# Substitutions in a minibinder against a Leptospiraceae lipoprotein

The target is a TIGR04452 family lipoprotein from Leptospiraceae, and the sequence shown may be one domain of it. The site consists mostly of loops, with some helical residues, and mixes aromatic and aliphatic side chains with prolines and a few charges.

Target sequence: MVPILLLGLSFFVRCSSEETISVEDAQSQVFSAVQYVSKKCGDPAPSPPLIVFDEVYKRNLDLCTIAITRTECPFLGYPISCVLMYLDKEASNIPWYVNYEELNKIKFP

Starting binder, 78 residues: GLEEIITIAYIIINLVKSGNVERAKEEYEELLKEEEEEGSIKAMIVAMLAERLLKYAEKGEEEKAEIIAIIIIQILQQ

In silico complex, binder last:
């Protein structure tokens, strides 16, 4: 019989379900999305480049890179949803459906 | 309104750049009040970025704080 203490440890580990991505892997995912749009549009990527400098939540990164790939030509800036990479928590509880469309009309730089 | 948020955000950024993180935290409290009154998505994003700016400034991570400050400024200019 597995001791109750071991069950409790497994429970805590499994309850910590938010997945993060390393700086290097996240930066690679961002650059891949940027390269795709730059090639699609025939435009250089906006300067300065979009830099990842801490581990990011996978969902936040995916929302950013999906928004990048959906950028309409010309490629003039990054969608504001890429700000999500800088949040301390996963962006799961914000009413993003309506705000996501409005959010991504804002570009940076 | 939005002009008040813009003004406070610039004050926070300048205080962080001068190393006055405690004063920047006080101004952040005012930013939150204005964000609640404004209620726009833009205001919400600026408030979230300002919180992150302050966290990096507290940790002494000046390069990361500067990148966040630049992003805030770019959003405010739109």
């Amino acid at each position: 019989m597995v001791p109750i203490l071991l069950l409790g440890l497994s429970f805590f580990v499994r309850c910590s379900s938010e997945e993060t991505i390393s700086v290097e892997d996240a930066q690679s995912q961002v650059f891949s999305a940027v390269q795709y749009v730059s090639k699609k549009c025939g435009d250089p990527a906006p300067s300065p480049p979009l830099i990842v400098f801490d581990e990011v939540y996978k969902r936040n990164l995916d929302l950013c890179t999906i928004a990048i790939t959906r950028t309409e030509c010309p490629f003039l800036g990054y969608p504001i949803s890429c700000v999500l990479m800088y949040l301390d928590k996963e962006a799961s509880n914000i009413p993003w459906y309506v705000n996501y469309e409005e959010l991504n009309k804002i570009k940076f730089p | 309104g939005l002009e008040e948020i813009i003004t406070i955000a610039y004050i926070i950024i300048n205080l962080v750049k001068s190393g006055n993180v405690e004063r920047a935290k006080e101004e952040y409290e005012e930013l939150l009040k204005e964000e609640e009154e404004e209620g726009s998505i833009k205001a919400m994003i600026v408030a979230m970025l300002a919180e992150r700016l302050l966290k990096y400034a507290e940790k002494g991570e000046e390069e990361k704080a500067e990148i966040i400050a630049i992003i805030i400024i770019q959003i405010l200019q739109q």

All structures and effects on binding are model predictions, and nothing has been measured. The starting design is the first running best and has no reliable placement on the target. Target residues are always identified as such; all others belong to the binder.

## The surfaces of helices 3 and 4

When L49K, K64N and Q74Y are introduced into the starting design, predicted binding weakens. Helix 3 trades a hydrophobic side chain for a charge, while helix 4 loses a charge and gains a ring. The placement remains uncertain, so contacts cannot explain the loss.

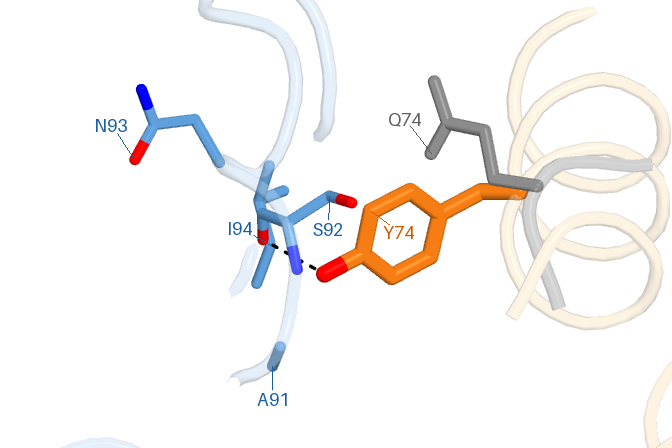
Q74Y near target A91, S92, N93 and I94, with the earlier binder overlaid on the new pose, the old side chain gray, the new one orange and target residues blue. Here and below, any dashes link polar atoms that lie close in one sampled model; a bond that most other predictions lack is treated as absent in the text.

In the modelled complex, the I71Y variant binds about as favorably as the running best. An aromatic ring at this helix 4 position does not settle the binder's orientation, and I71 stays.

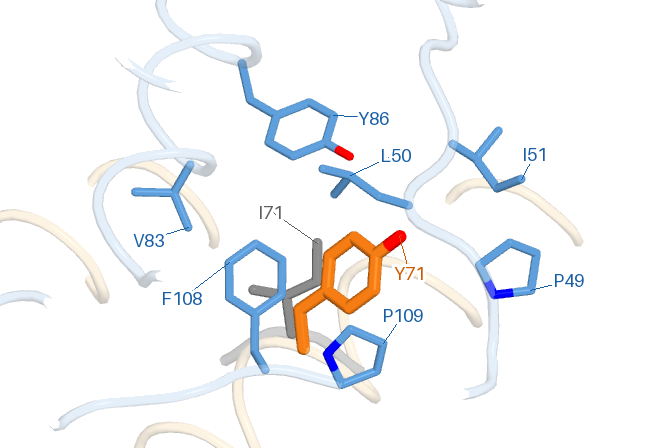
I71Y with target L50, V83, Y86 and F108.

With I45R, R52H and K55L present, the binder's hold is expected to loosen. The substitutions redistribute charge along helix 3, but yield no dependable contacts to interpret.

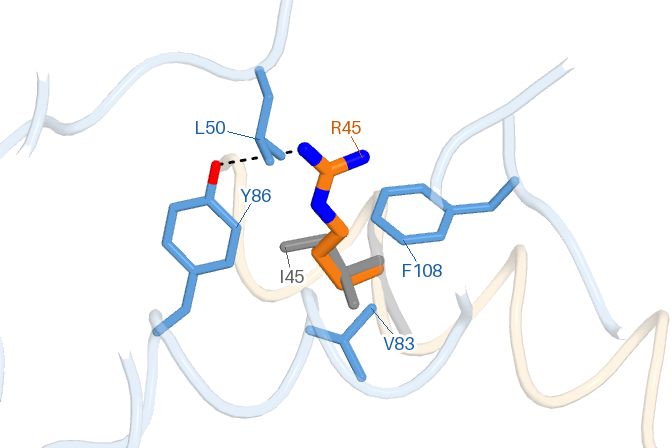
I45R near target L50, V83, Y86 and F108, with the earlier binder overlaid on the new pose.

The design carrying R52W, I67W and I68G is predicted to lose affinity. It adds two bulky rings and a glycine that could destabilize helix 4, although the complex is too uncertain to suggest a cause.

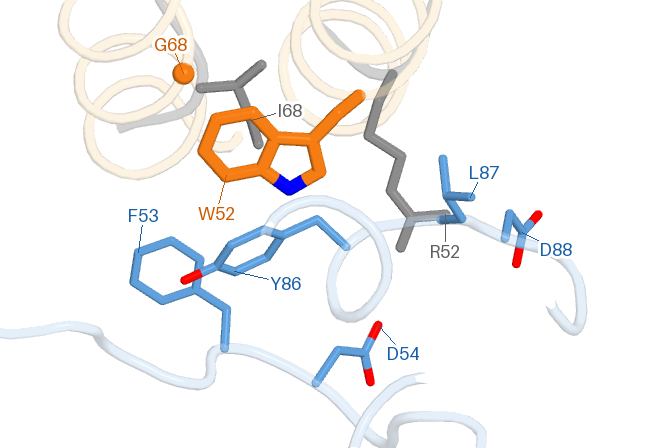
R52W and I68G with target F53, D54, Y86, L87 and D88.

R52L alone underperforms the running best in predicted binding. No clear pose emerges, but the single substitution suggests that arginine's charge or reach is useful here on helix 3.

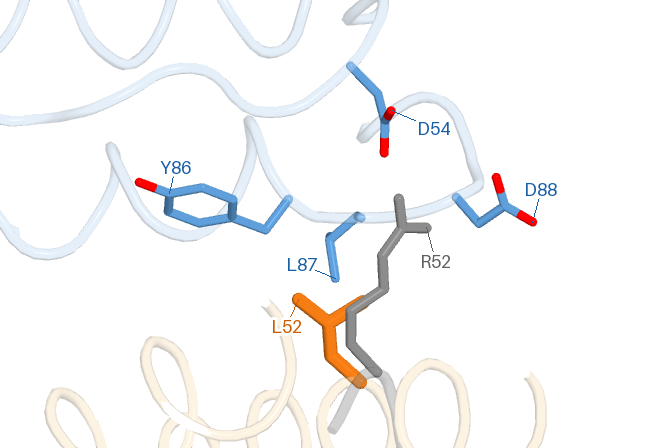
R52L with target D54, Y86, L87 and D88.

When I68M is introduced, predicted binding is essentially unchanged. The binder now takes a defined position, with the flexible methionine of helix 4 against the rings of target F53 and Y86. This brings no clear advantage, and I68 is retained.

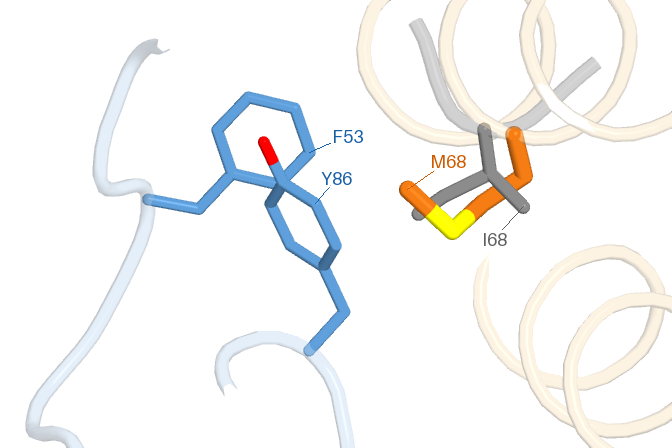
I68M with target F53 and Y86.

In the modelled complex, the M44R variant binds more favorably than the running best. The binder adopts a defined pose in which R44, on helix 3, lies against target W96. Arginine can pair its flat, charged end with an aromatic ring, which may explain its advantage over methionine. This design becomes the running best.

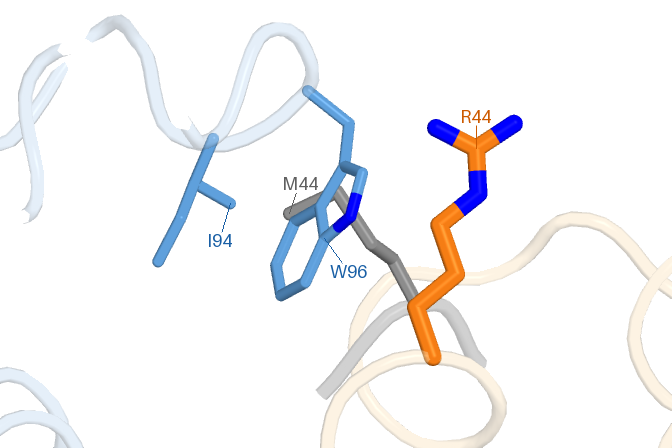
M44R with target I94 and W96.

## The end of helix 4 and its surroundings

With E51K, Q74R and I75V present, the binder's hold is expected to loosen sharply. Beforehand, Q74 touches target P109, I75 touches target I80, and E51 on helix 3 has no persistent partner. The variant loses its defined pose, and no one substitution can be blamed.

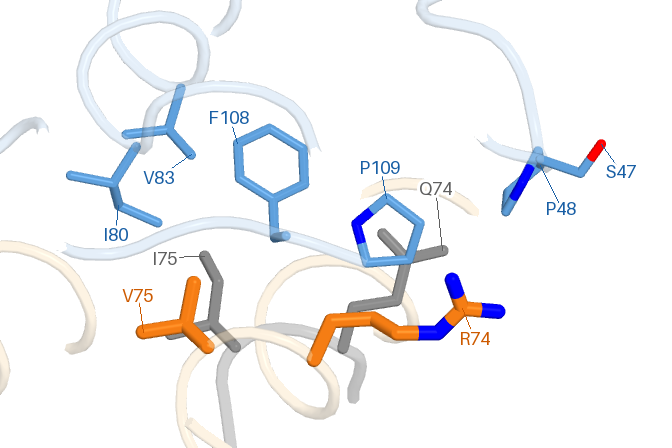
Q74R and I75V with target P48, I80, V83, F108 and P109.

The I75M variant is predicted to lose much of its affinity. Isoleucine rests against target I80, whereas with methionine the binder cannot be placed reliably. A compact, branched side chain may fit here better than a long, flexible one.

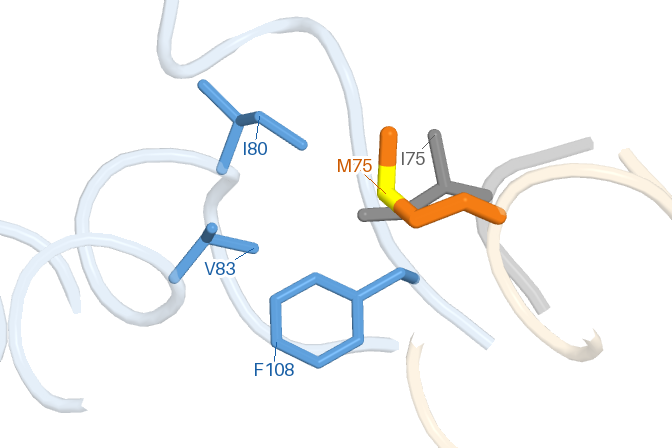
I75M with target I80, V83 and F108.

The combination of I45L, Q74R and I75V far outperforms the running best in predicted binding. On helix 3, L45 keeps isoleucine's contacts with target I80, V83 and W96. Where glutamine only touched target P109, R74 hydrogen-bonds to the backbone of target P48, P49 and P109 and lies against target P48 and F108. Proline backbones offer carbonyl acceptors, which suit arginine's several donors. Position 75 shifts from target I80 to target F108.

Elsewhere, L49 and R52 gain contact with target Y86, and R52 gains a hydrogen bond to the backbone of target L87 while losing its salt bridge to target D88. Q74R and I75V fared poorly alongside E51K, so their effect appears to depend on the accompanying substitution. All three substitutions join M44R in the running best.

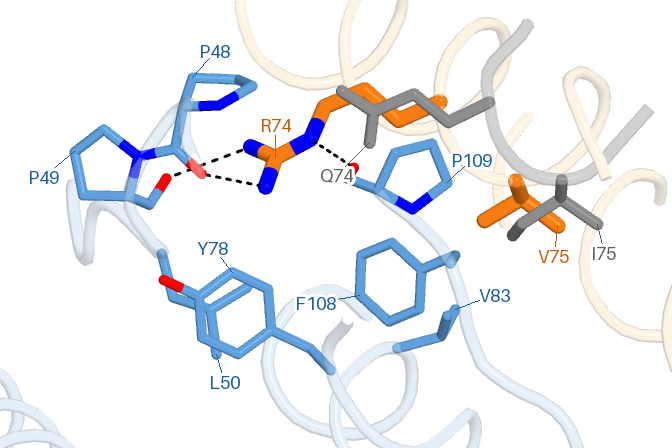
Q74R and I75V with target P48, P49, F108 and P109.

When R74N is introduced, predicted binding weakens greatly. Asparagine touches target F108 and P109 but makes none of the backbone hydrogen bonds, probably because it is too short. Although Q78 gains contact with target I106, L45 leaves target I80 and V83, and L49 leaves target Y86.

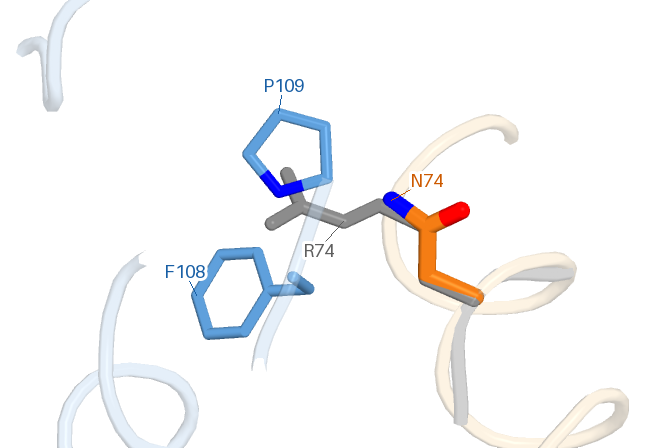
R74N near target F108 and P109, with the earlier binder overlaid on the new pose.

## Along helix 3

In the modelled complex, the R44Y variant binds far less favorably than the running best. Tyrosine meets target I94, P95 and V98 instead of target W96. I41 and L45 also lose that tryptophan, and M48 loses target I94. New contacts of I41, I71 and Q78, with target V98, F108 and K107 respectively, apparently cannot make up for the disrupted packing.

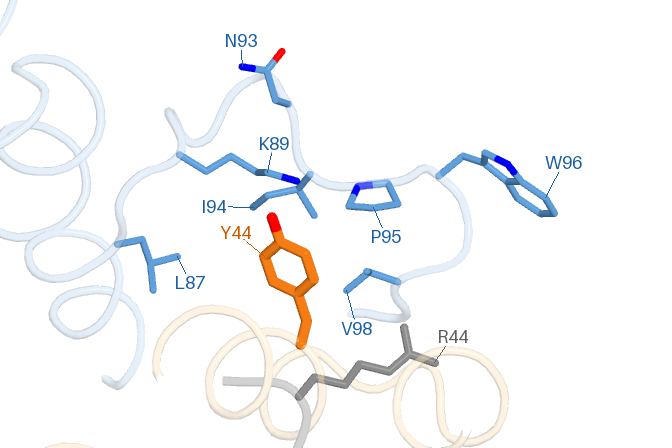
R44Y with target I94, P95, W96 and V98.

With R44M, R52Y and Q77Y present, the hold is expected to loosen markedly. In the running best, R44 meets target W96 and Q77 meets target P109, while R52 forms a salt bridge with target D54 and hydrogen bonds to the backbone of target Y86 and L87. The variant has no settled pose. Losing both arginines is a plausible cause, though the effects cannot be separated.

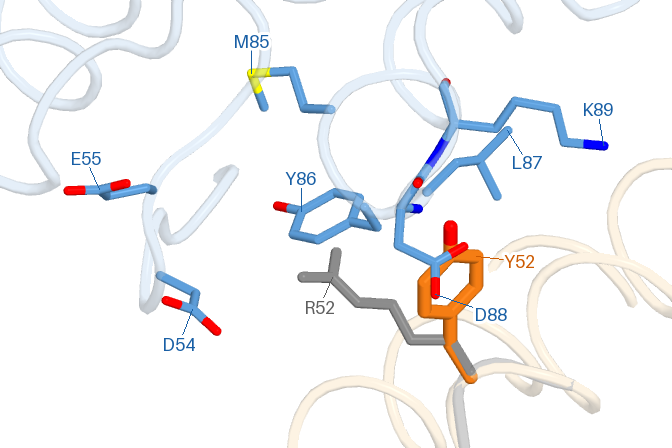
R52Y near target D54, Y86, L87 and D88, with the variant overlaid on the earlier pose.

The design carrying R52M, I71L and Q78Y is predicted to lose substantial affinity. M52 still touches target L87 and D88 but cannot reproduce arginine's salt bridge or hydrogen bonds. L71 keeps target Y86 and adds target V83 and F108, while the previously unengaged position 78 reaches target I106. V75 gains target I80, but L45 loses target I80 and V83, and I41 loses target W96. The added packing seems a poor exchange for what helix 3 gives up.

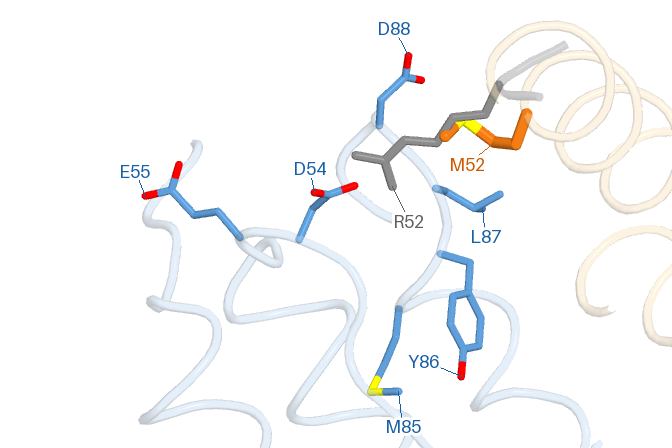
R52M with target D54, Y86, L87 and D88.

Together, L49A, R52M and Q77T fall far short of the running best in predicted binding, and the placement becomes uncertain. Alanine lacks the bulk that L49 sets against target V83, Y86 and L87. Methionine again removes the charge at 52, and threonine shortens the side chain facing target P109. Any of these could contribute.

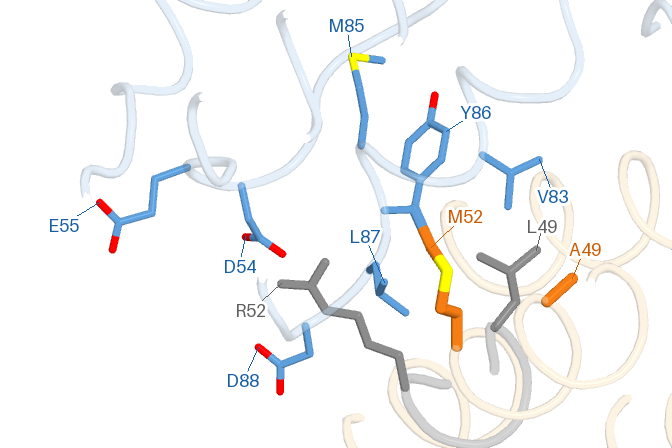
R52M and L49A with target D54, V83, Y86 and L87.

## The target's proline-rich loops and nearby surfaces

When R74W is introduced, predicted binding is much weaker. Tryptophan lies against target Y78 and F108 without arginine's backbone hydrogen bonds, and L45 loses target V83. Together with R74N, this suggests that packing at 74 cannot replace a long hydrogen-bond donor.

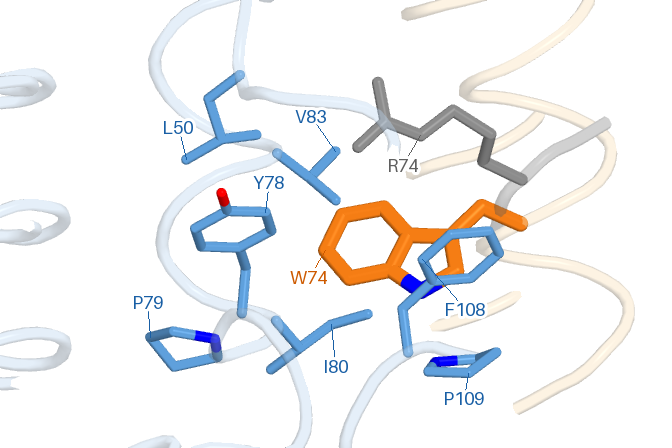
R74W with target Y78, F108 and P109.

In the modelled complex, the variant with M48K, I68F and R74T binds far less favorably than the running best. Lysine brings charge to where M48 nestles among target L87, K89, I94 and W96. Phenylalanine adds bulk beside target F53 and Y86, and threonine lacks the reach of R74. Without a trustworthy pose, their separate roles remain unresolved.

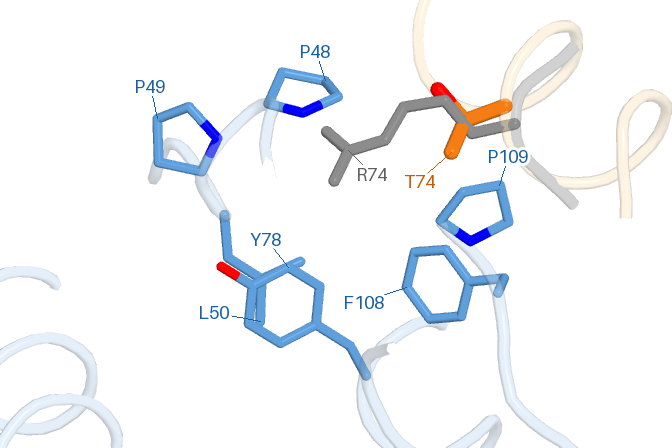
R74T near target P48, P49, F108 and P109, with the variant overlaid on the earlier pose.

## The whole interface

The best design overall carries M44R, I45L, Q74R and I75V. It has a well-defined modelled interface and is predicted to bind far better than the starting design.

Final sequence: GLEEIITIAYIIINLVKSGNVERAKEEYEELLKEEEEEGSIKARLVAMLAERLLKYAEKGEEEKAEIIAIIIIRVLQQ

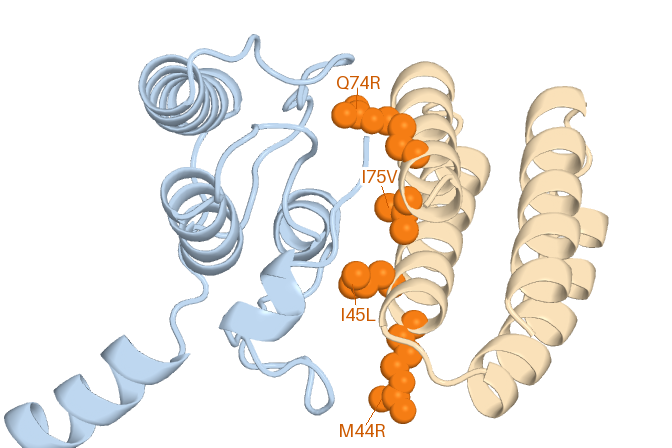
The final complex, with the target pale blue, the binder pale orange and side chains that differ from the start as orange spheres.

The predictions favor a hydrophobic face across two helices. On helix 3, I41, L45, M48 and L49 cover the surface around target V83, L87 and W96. On helix 4, the branched I67, I68, I71 and V75 meet the rings of target F53, Y86 and F108. Arginine is favored at three positions: 44 against target W96, 52 at target D54 and the backbone of target Y86 and L87, and 74 at the backbone of the target prolines. K55 and K64 add salt bridges to target D88 and D54 respectively, and Y56 hydrogen-bonds to target D54, although none of these three is tested alone.

The predictions disfavor replacing those arginines with shorter or aromatic side chains, even when new contacts appear, and disfavor methionine at 75. Less certainly, since the evidence comes from combined substitutions, they argue against lysine at 48, 49 or 51, arginine at 45 and alanine at 49.